Shaping a nanobody against a bacterial 2Fe-2S ferredoxin-type protein

The starting design is a 120-residue nanobody with no reliably modelled position on its target, a bacterial 2Fe-2S ferredoxin-type domain-containing protein. All structures and outcomes here come from a structural model, so they are plausible predictions that no experiment has checked.

Target sequence: MLVKSEGTNSQIEVIVDGDSHHFELAENGDTILDAAIAIDADVPFACKGGVCCACKAKVMEGSVKMDVNYALDEDEVEEGYILTCQSHPTSDKVVIDFDEI

Starting nanobody: EVQLVESGGGLVQAGGSLRLSCAASGFTFMGRGVTWYRQAPGKEREWVAAIRNDGSEKYADSVKGRFTISRDNSKNTVYLQMNSLKPEDTAVYYCNVIYGDEDLIISIYWGQGTQVTVSS

Modelled complex:
Amino acid sequence: MLVKSEGTNSQIEVIVDGDSHHFELAENGDTILDAAIAIDADVPFACKGGVCCACKAKVMEGSVKMDVNYALDEDEVEEGYILTCQSHPTSDKVVIDFDEI
Amino acid sequence: EVQLVESGGGLVQAGGSLRLSCAASGFTFMGRGVTWYRQAPGKEREWVAAIRNDGSEKYADSVKGRFTISRDNSKNTVYLQMNSLKPEDTAVYYCNVIYGDEDLIISIYWGQGTQVTVSS
Repeated sequence: MLVKSEGTNSQIEVIVDGDSHHFELAENGDTILDAAIAIDADVPFACKGGVCCACKAKVMEGSVKMDVNYALDEDEVEEGYILTCQSHPTSDKVVIDFDEI
Repeated sequence: EVQLVESGGGLVQAGGSLRLSCAASGFTFMGRGVTWYRQAPGKEREWVAAIRNDGSEKYADSVKGRFTISRDNSKNTVYLQMNSLKPEDTAVYYCNVIYGDEDLIISIYWGQGTQVTVSS
């Protein structure tokens, strides 16, 4: 039984290499990157620490919270880029696009 | 509450012009970047143009020289002037605003879209 509270699952769509991948992810669960890797989406990454741009992707729908951001500048954030290795969903539906780099 | 409303779409012959508007309520465009996207039937949503807080403009190669984005902060509205329209510009046009804060939360707000149809 789900309790209406922090950690309600979000519906995530990840687009990479022209393919869509769908999964559920709680706000207080794994990062979007780790969840995508767990379902075998071929998503790019390197440091997972928020200090490089390898896991950069664009939010196309919904909202996302990053734990830290040491790699994206203000211009990139204003265009909707996030570090998926630091990102958690904060809306019911979130669409992330790795091909819009 | 944040709300974006696009308007200005319609049917136009190739070579014609349209001006789209994106009016915001519940927040101000001042201090925020605004982006136009479009989506044709059976295709993925395509980035078209953006205007940043500092007034700088960016355009997709497919629309450079034909489309102009502008902002009127007194009306809390962003415009997309579309000239020399081609049938391949036919799409539903959406504006969005990306609302990020110091808590590292990135939120995307979209309008409902306005249909642009360019006939040959």

Residues are numbered sequentially along each chain, not by an antibody scheme. Every mutation is in the nanobody, whose binding loops are CDR1, CDR2 and CDR3. Each mutant is made from and compared with the parent, the best design so far.

1. Q: What does S107P do in CDR3? A: It is predicted to destabilize the complex. Neither parent nor mutant docks reliably, so contacts offer no explanation. Proline restricts the backbone and removes its hydrogen-bond donor, which may not suit this loop.

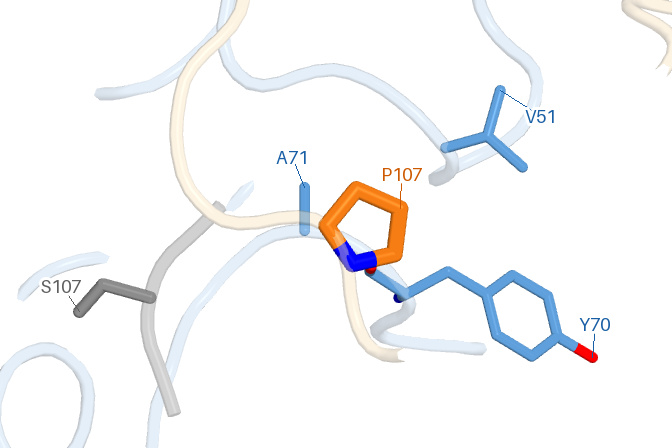
S107P near target Val51, Tyr70 and Ala71, with the old binder laid onto the new pose, the old side chain gray, the new one orange and target residues blue. Each close-up shows one of several predicted models, with close polar atoms joined by dashes; the description keeps to bonds found in a majority of the models.

2. Q: How does S107N fare at the same position? A: This mutant is expected to be a weaker binder, and its placement stays uncertain. Asparagine is polar like serine but larger, so polarity alone seems not to be enough here.

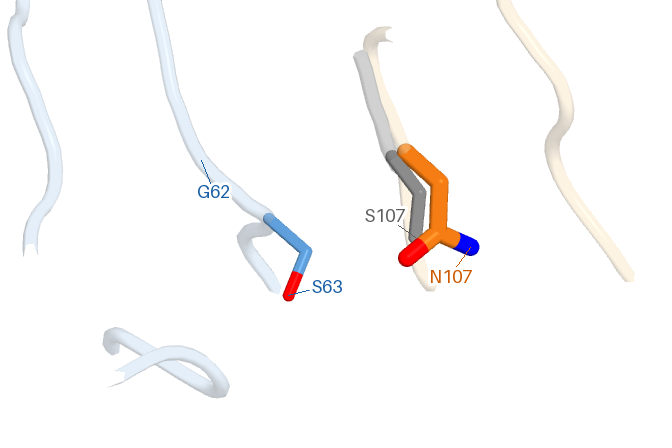
S107N with target Gly62 and Ser63.

3. Q: What follows from L104I in CDR3? A: The mutation is predicted to destabilize the complex, again without a dependable pose. Isoleucine matches leucine in size and hydrophobicity but branches closer to the backbone, which hints that shape matters.

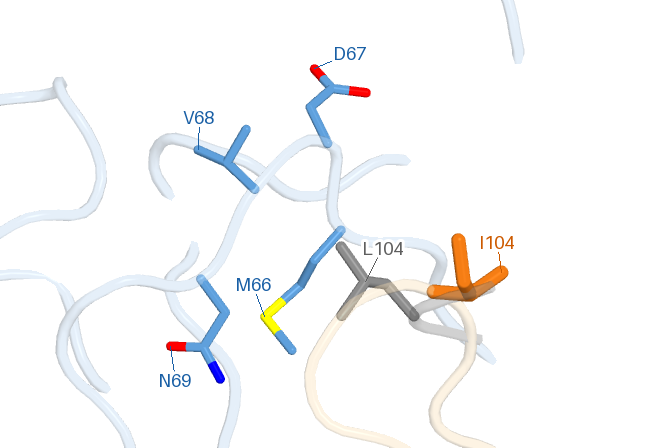
L104I with target Met66, Asp67, Val68 and Asn69.

4. Q: What about K58R/L104G, in CDR2 and CDR3? A: A weaker binder is expected. Arginine keeps the positive charge at binder position 58, while glycine removes the side chain at 104. With two mutations and no settled pose, this mutant cannot show which is responsible.

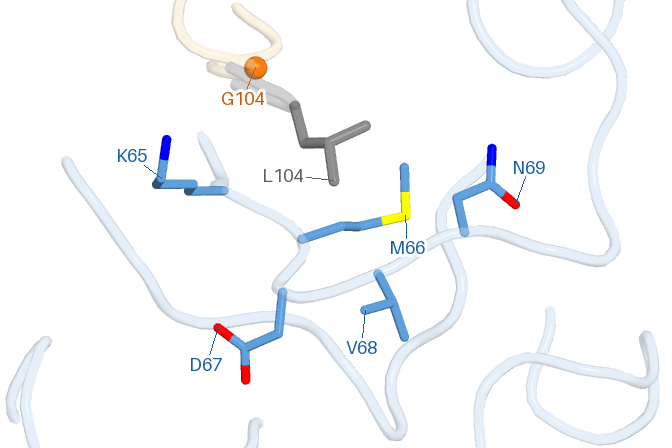
L104G in the K58R/L104G mutant, with target Lys65 through Asn69.

5. Q: How does L104K compare with the parent? A: It is predicted to destabilize the complex. A positive charge might seem to suit this acidic target, but no clear binding mode emerges. Lysine may be a poor substitute for leucine's branched, nonpolar tip.

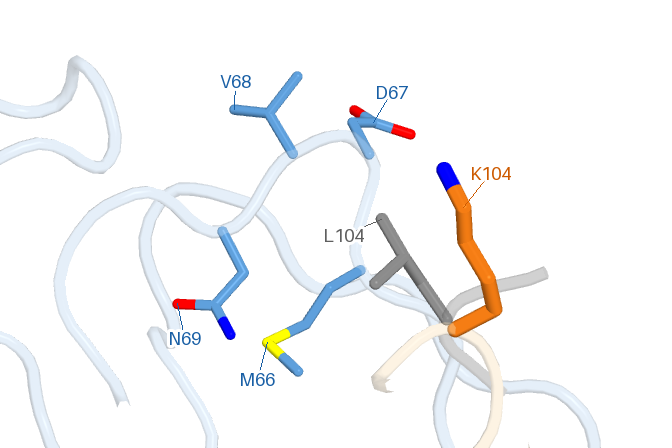
L104K with target Met66 through Asn69.

6. Q: What happens with R52Y/L104G? A: The mutant is expected to bind more weakly. CDR2 trades a positive charge for an aromatic ring, and CDR3 loses its leucine. The docking is too uncertain to separate their effects.

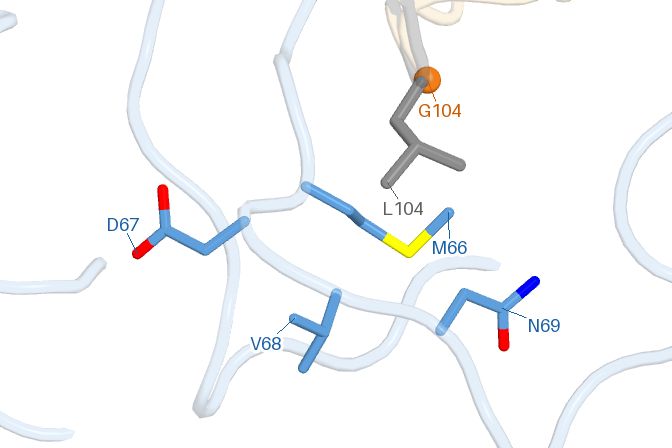
L104G in the R52Y/L104G mutant, with target Met66 through Asn69.

7. Q: What does L104G do alone? A: It is predicted to destabilize the complex, with the pose still unresolved. Glycine removes nonpolar surface and loosens the backbone. This cost could also account for mutants 4 and 6.

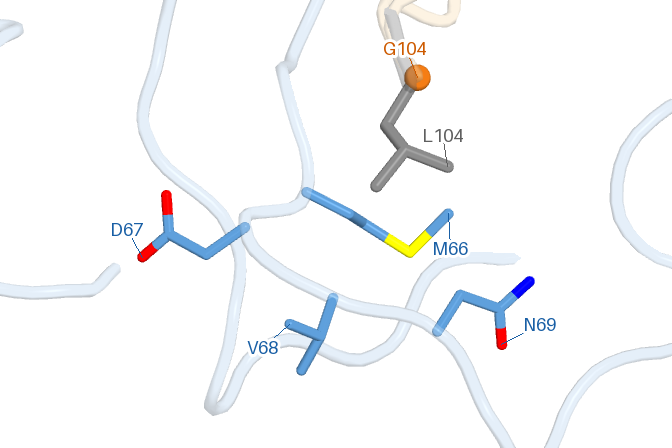
L104G with target Met66 through Asn69.

8. Q: How does the CDR3 pair D103Y/L104G behave? A: It is expected to be a weaker binder and finds no definite placement. Putting an aromatic ring next door does not make up for the missing leucine.

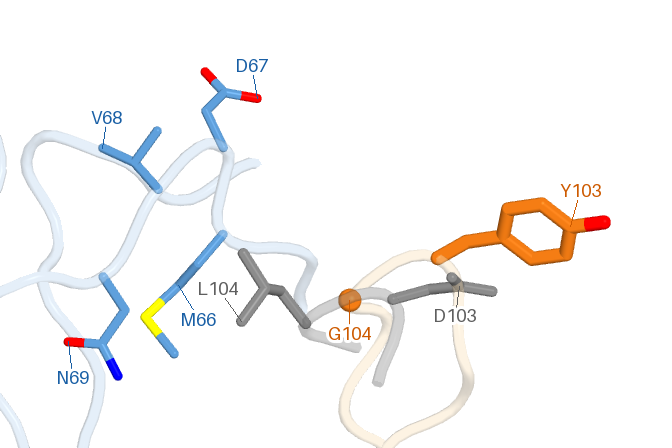
D103Y/L104G with target Met66 through Asn69.

9. Q: What is the effect of R52K/L104F? A: The pair is predicted to destabilize the complex. Position 52 stays positive and 104 stays hydrophobic, but both change shape. There are no trustworthy contacts to single out either mutation.

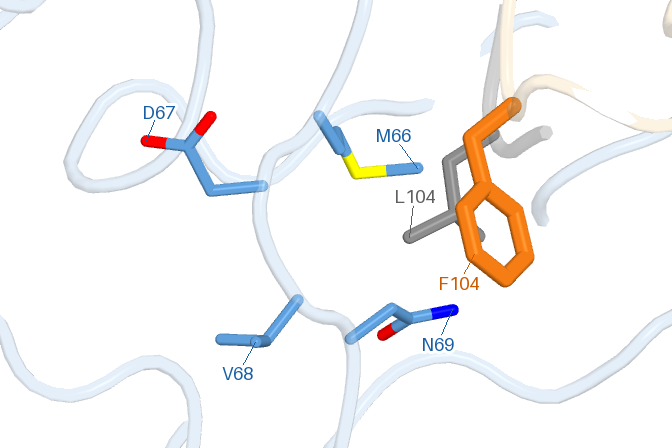
L104F in the R52K/L104F mutant, with target Met66 through Asn69.

10. Q: And D103Y by itself? A: A weaker binder is expected. Exchanging the small acidic side chain for a bulky aromatic one yields no reliable pose, so the reason is unclear.

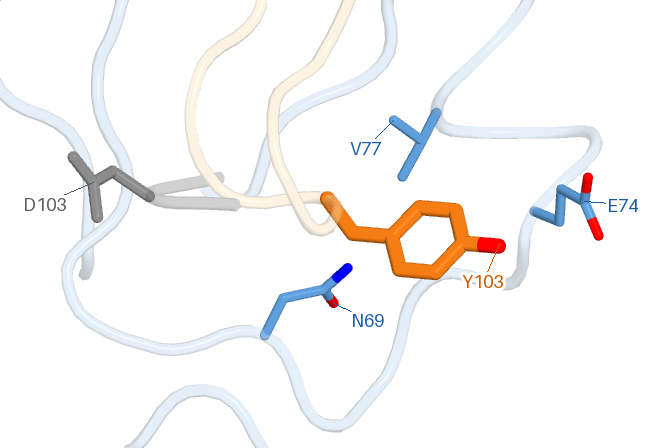
D103Y near target Asn69, Glu74 and Val77, with the old binder laid onto the new pose.

11. Q: What does K58V do in CDR2? A: It is predicted to destabilize the complex. Losing a positive charge could be unhelpful against an acidic target, but with neither design firmly placed, that is only a guess.

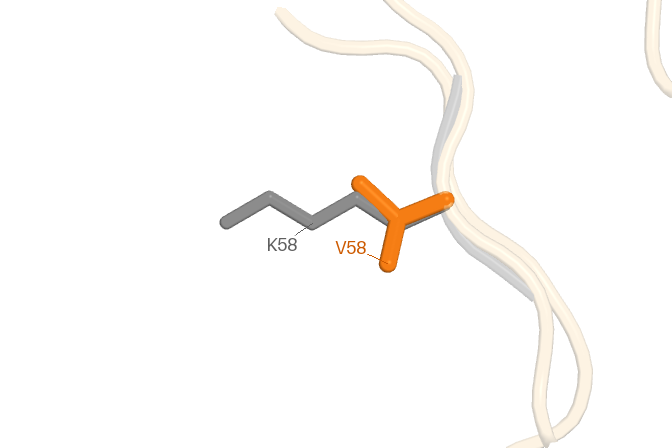
K58V, with the old binder laid onto the new pose and no target residue close enough to draw.

12. Q: How does G100S in CDR3 fare? A: This mutant is expected to be a stronger binder and becomes the parent. The nanobody now adopts a defined pose, in which its Ser100 just grazes target Val77. So light a contact hardly explains the gain. Serine is less flexible than glycine and may steady the loop in a shape that fits.

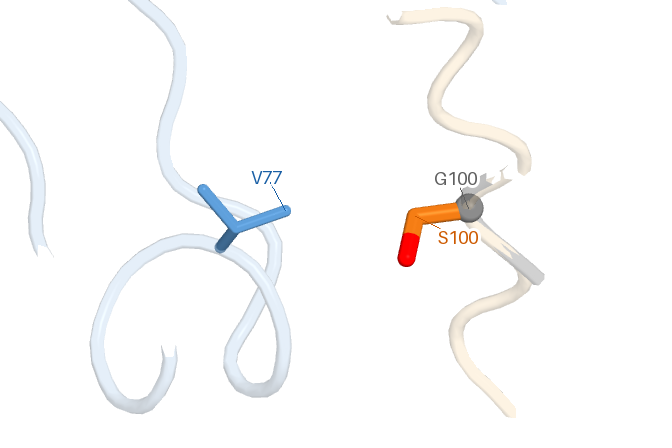
G100S with target Val77.

13. Q: What happens with R52N/I108W, in CDR2 and CDR3? A: The mutant is expected to be a much weaker binder. In the parent, binder Arg52 forms a salt bridge with target Glu79. Binder Ile108 rests against target Met60, Glu61 and Gly62, and shares a backbone hydrogen bond with Gly62. The mutant no longer has a dependable pose. Neutral asparagine cannot form the salt bridge, and tryptophan may be too bulky for its site, but either or both could be at fault.

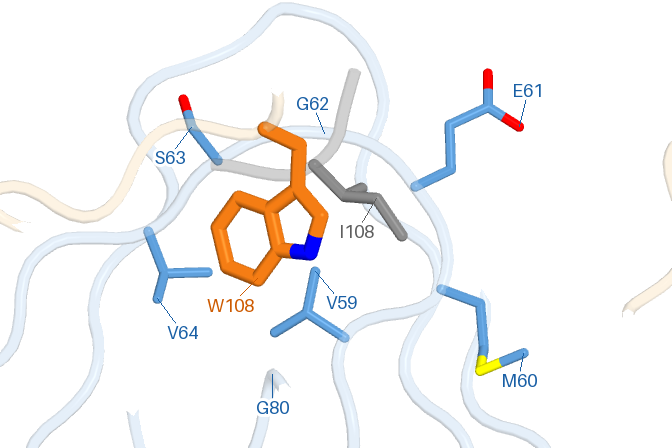
I108W in the R52N/I108W mutant, with target Val59 through Val64 and Gly80.

14. Q: What does R52Y/L104G do in the G100S parent? A: It is predicted to destabilize the complex. Binder Tyr52 hydrogen-bonds to and lies against target Glu79, but the salt bridge is gone. Binder Gly104 keeps the backbone hydrogen bond with target Met66 while losing leucine's packing against Met66, Val68 and Asn69. Elsewhere, binder Asn53 loses its hydrogen bond to target Glu78, and binder Ile106 its contact with target Ile82. Leucine's fit on this patch may explain why every replacement at 104 fares worse, though the two mutations are not separated here.

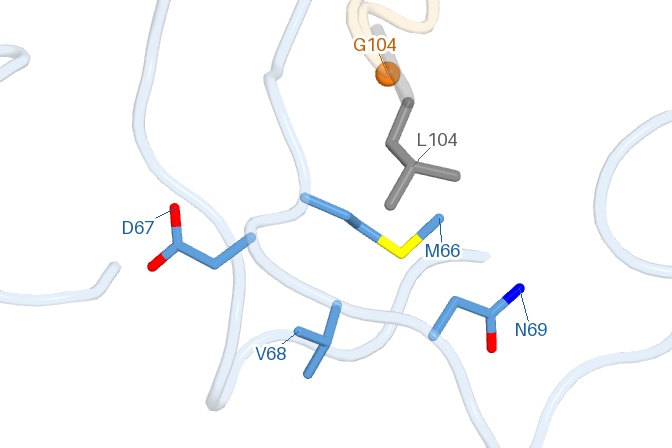
L104G in the R52Y/L104G mutant of the G100S parent, with target Met66 through Asn69.

15. Q: What comes of I105Y in CDR3? A: It is predicted to stabilize the complex and is carried forward. Binder Ile105 lies against target Lys65, whereas Tyr105 keeps that contact and also reaches target Thr90. The broad ring probably covers more surface, including the nonpolar stem of the lysine.

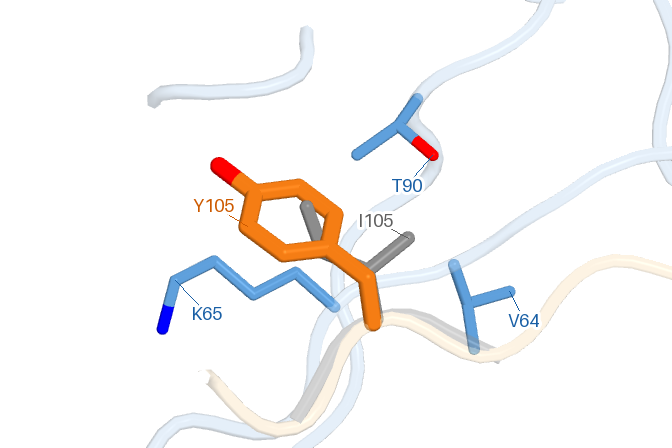
I105Y with target Val64, Lys65 and Thr90.

16. Q: How does G31N/I106V, in CDR1 and CDR3, compare? A: A stronger binder is expected, and both mutations join the parent. Binder position 31 has no lasting target contact before or after. Binder Val106 keeps isoleucine's backbone hydrogen bond with target Val64 and its contact with Ile82, but touches Gly80 in place of Met66. Binder Tyr109 also gains a hydrogen bond to the backbone of target Met1. The smaller valine may seat the loop better, but neither mutation is tested alone.

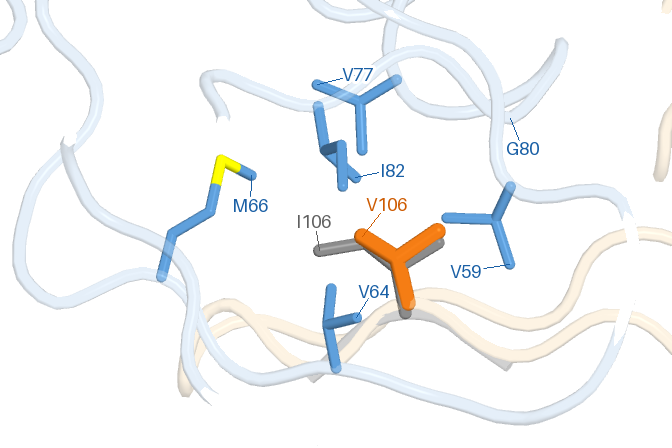
I106V in the G31N/I106V mutant, with target Val64, Met66, Gly80 and Ile82 among the residues drawn.

17. Q: What is the effect of Y99D in CDR3? A: It is predicted to destabilize the complex. Neither side chain touches the target consistently, yet binder Asn53 stops packing against target Glu78. The effect is probably indirect: tyrosine may support the loops, or the added negative charge may be unwelcome against an acidic target.

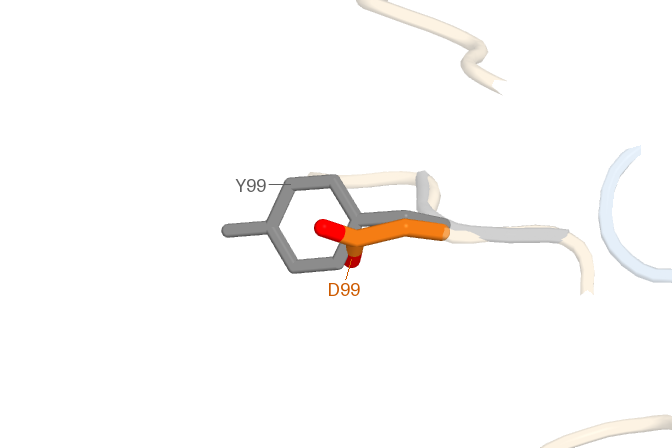
Y99D, with no target residue close enough to draw.

18. Q: What does G33Y do in CDR1? A: This mutant is expected to be a stronger binder and is kept. Binder Gly33 only brushes target Glu78, while Tyr33 packs against target Glu79, the partner of binder Arg52. The ring probably fills space there, which seems to outweigh the loss of the hydrogen bond between binder Tyr109 and target Met1.

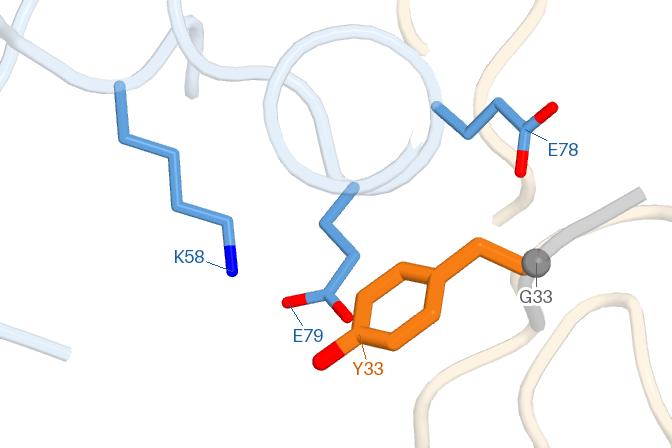
G33Y with target Lys58, Glu78 and Glu79.

The best design carries G31N/G33Y/G100S/I105Y/I106V. It has a confidently modelled interface and is expected to be a far stronger binder than the starting nanobody.

Final nanobody: EVQLVESGGGLVQAGGSLRLSCAASGFTFMNRYVTWYRQAPGKEREWVAAIRNDGSEKYADSVKGRFTISRDNSKNTVYLQMNSLKPEDTAVYYCNVIYSDEDLYVSIYWGQGTQVTVSS

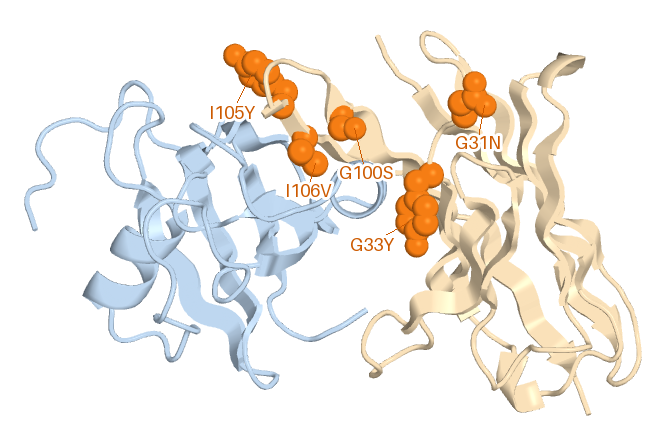
The whole final complex, with the target pale blue, the binder pale orange and the side chains that differ from the start as orange spheres.

What does this target want from a binder? The predictions favor a CDR3 that runs along the target's Met60 to Met66 stretch like an extra strand. Binder Leu104, Val106 and Ile108 pair their backbones with target Met66, Val64 and Gly62, and the backbone of binder Asp103 hydrogen-bonds to target Lys65.

Along this stretch, the favored side chains are mostly nonpolar and closely fitted. Binder Leu104 covers target Met66, Val68 and Asn69; the small Val106 meets Gly80 and Ile82; and Ile108 lies on Val59 through Glu61. An aromatic ring at 105 spans target Lys65 and Thr90, while a small serine at 107 sits against Ser63. Binder framework residues Tyr37 and Trp110 both pack on target Met60, and Trp110 also hydrogen-bonds to its backbone.

At the target's acidic Glu78 and Glu79, the predictions favor a positive Arg52 for the salt bridge and a polar Asn53 for hydrogen bonding, with Tyr33 and Ile98 supplying packing. They also favor serine over glycine at binder position 100, despite its minimal contact.

The predictions argue against replacing binder Leu104, even with isoleucine, and against proline or asparagine at 107, tyrosine at 103, aspartate at 99 and valine at 58. Replacing Arg52 or enlarging Ile108 also looks risky, although those mutations appear only alongside others.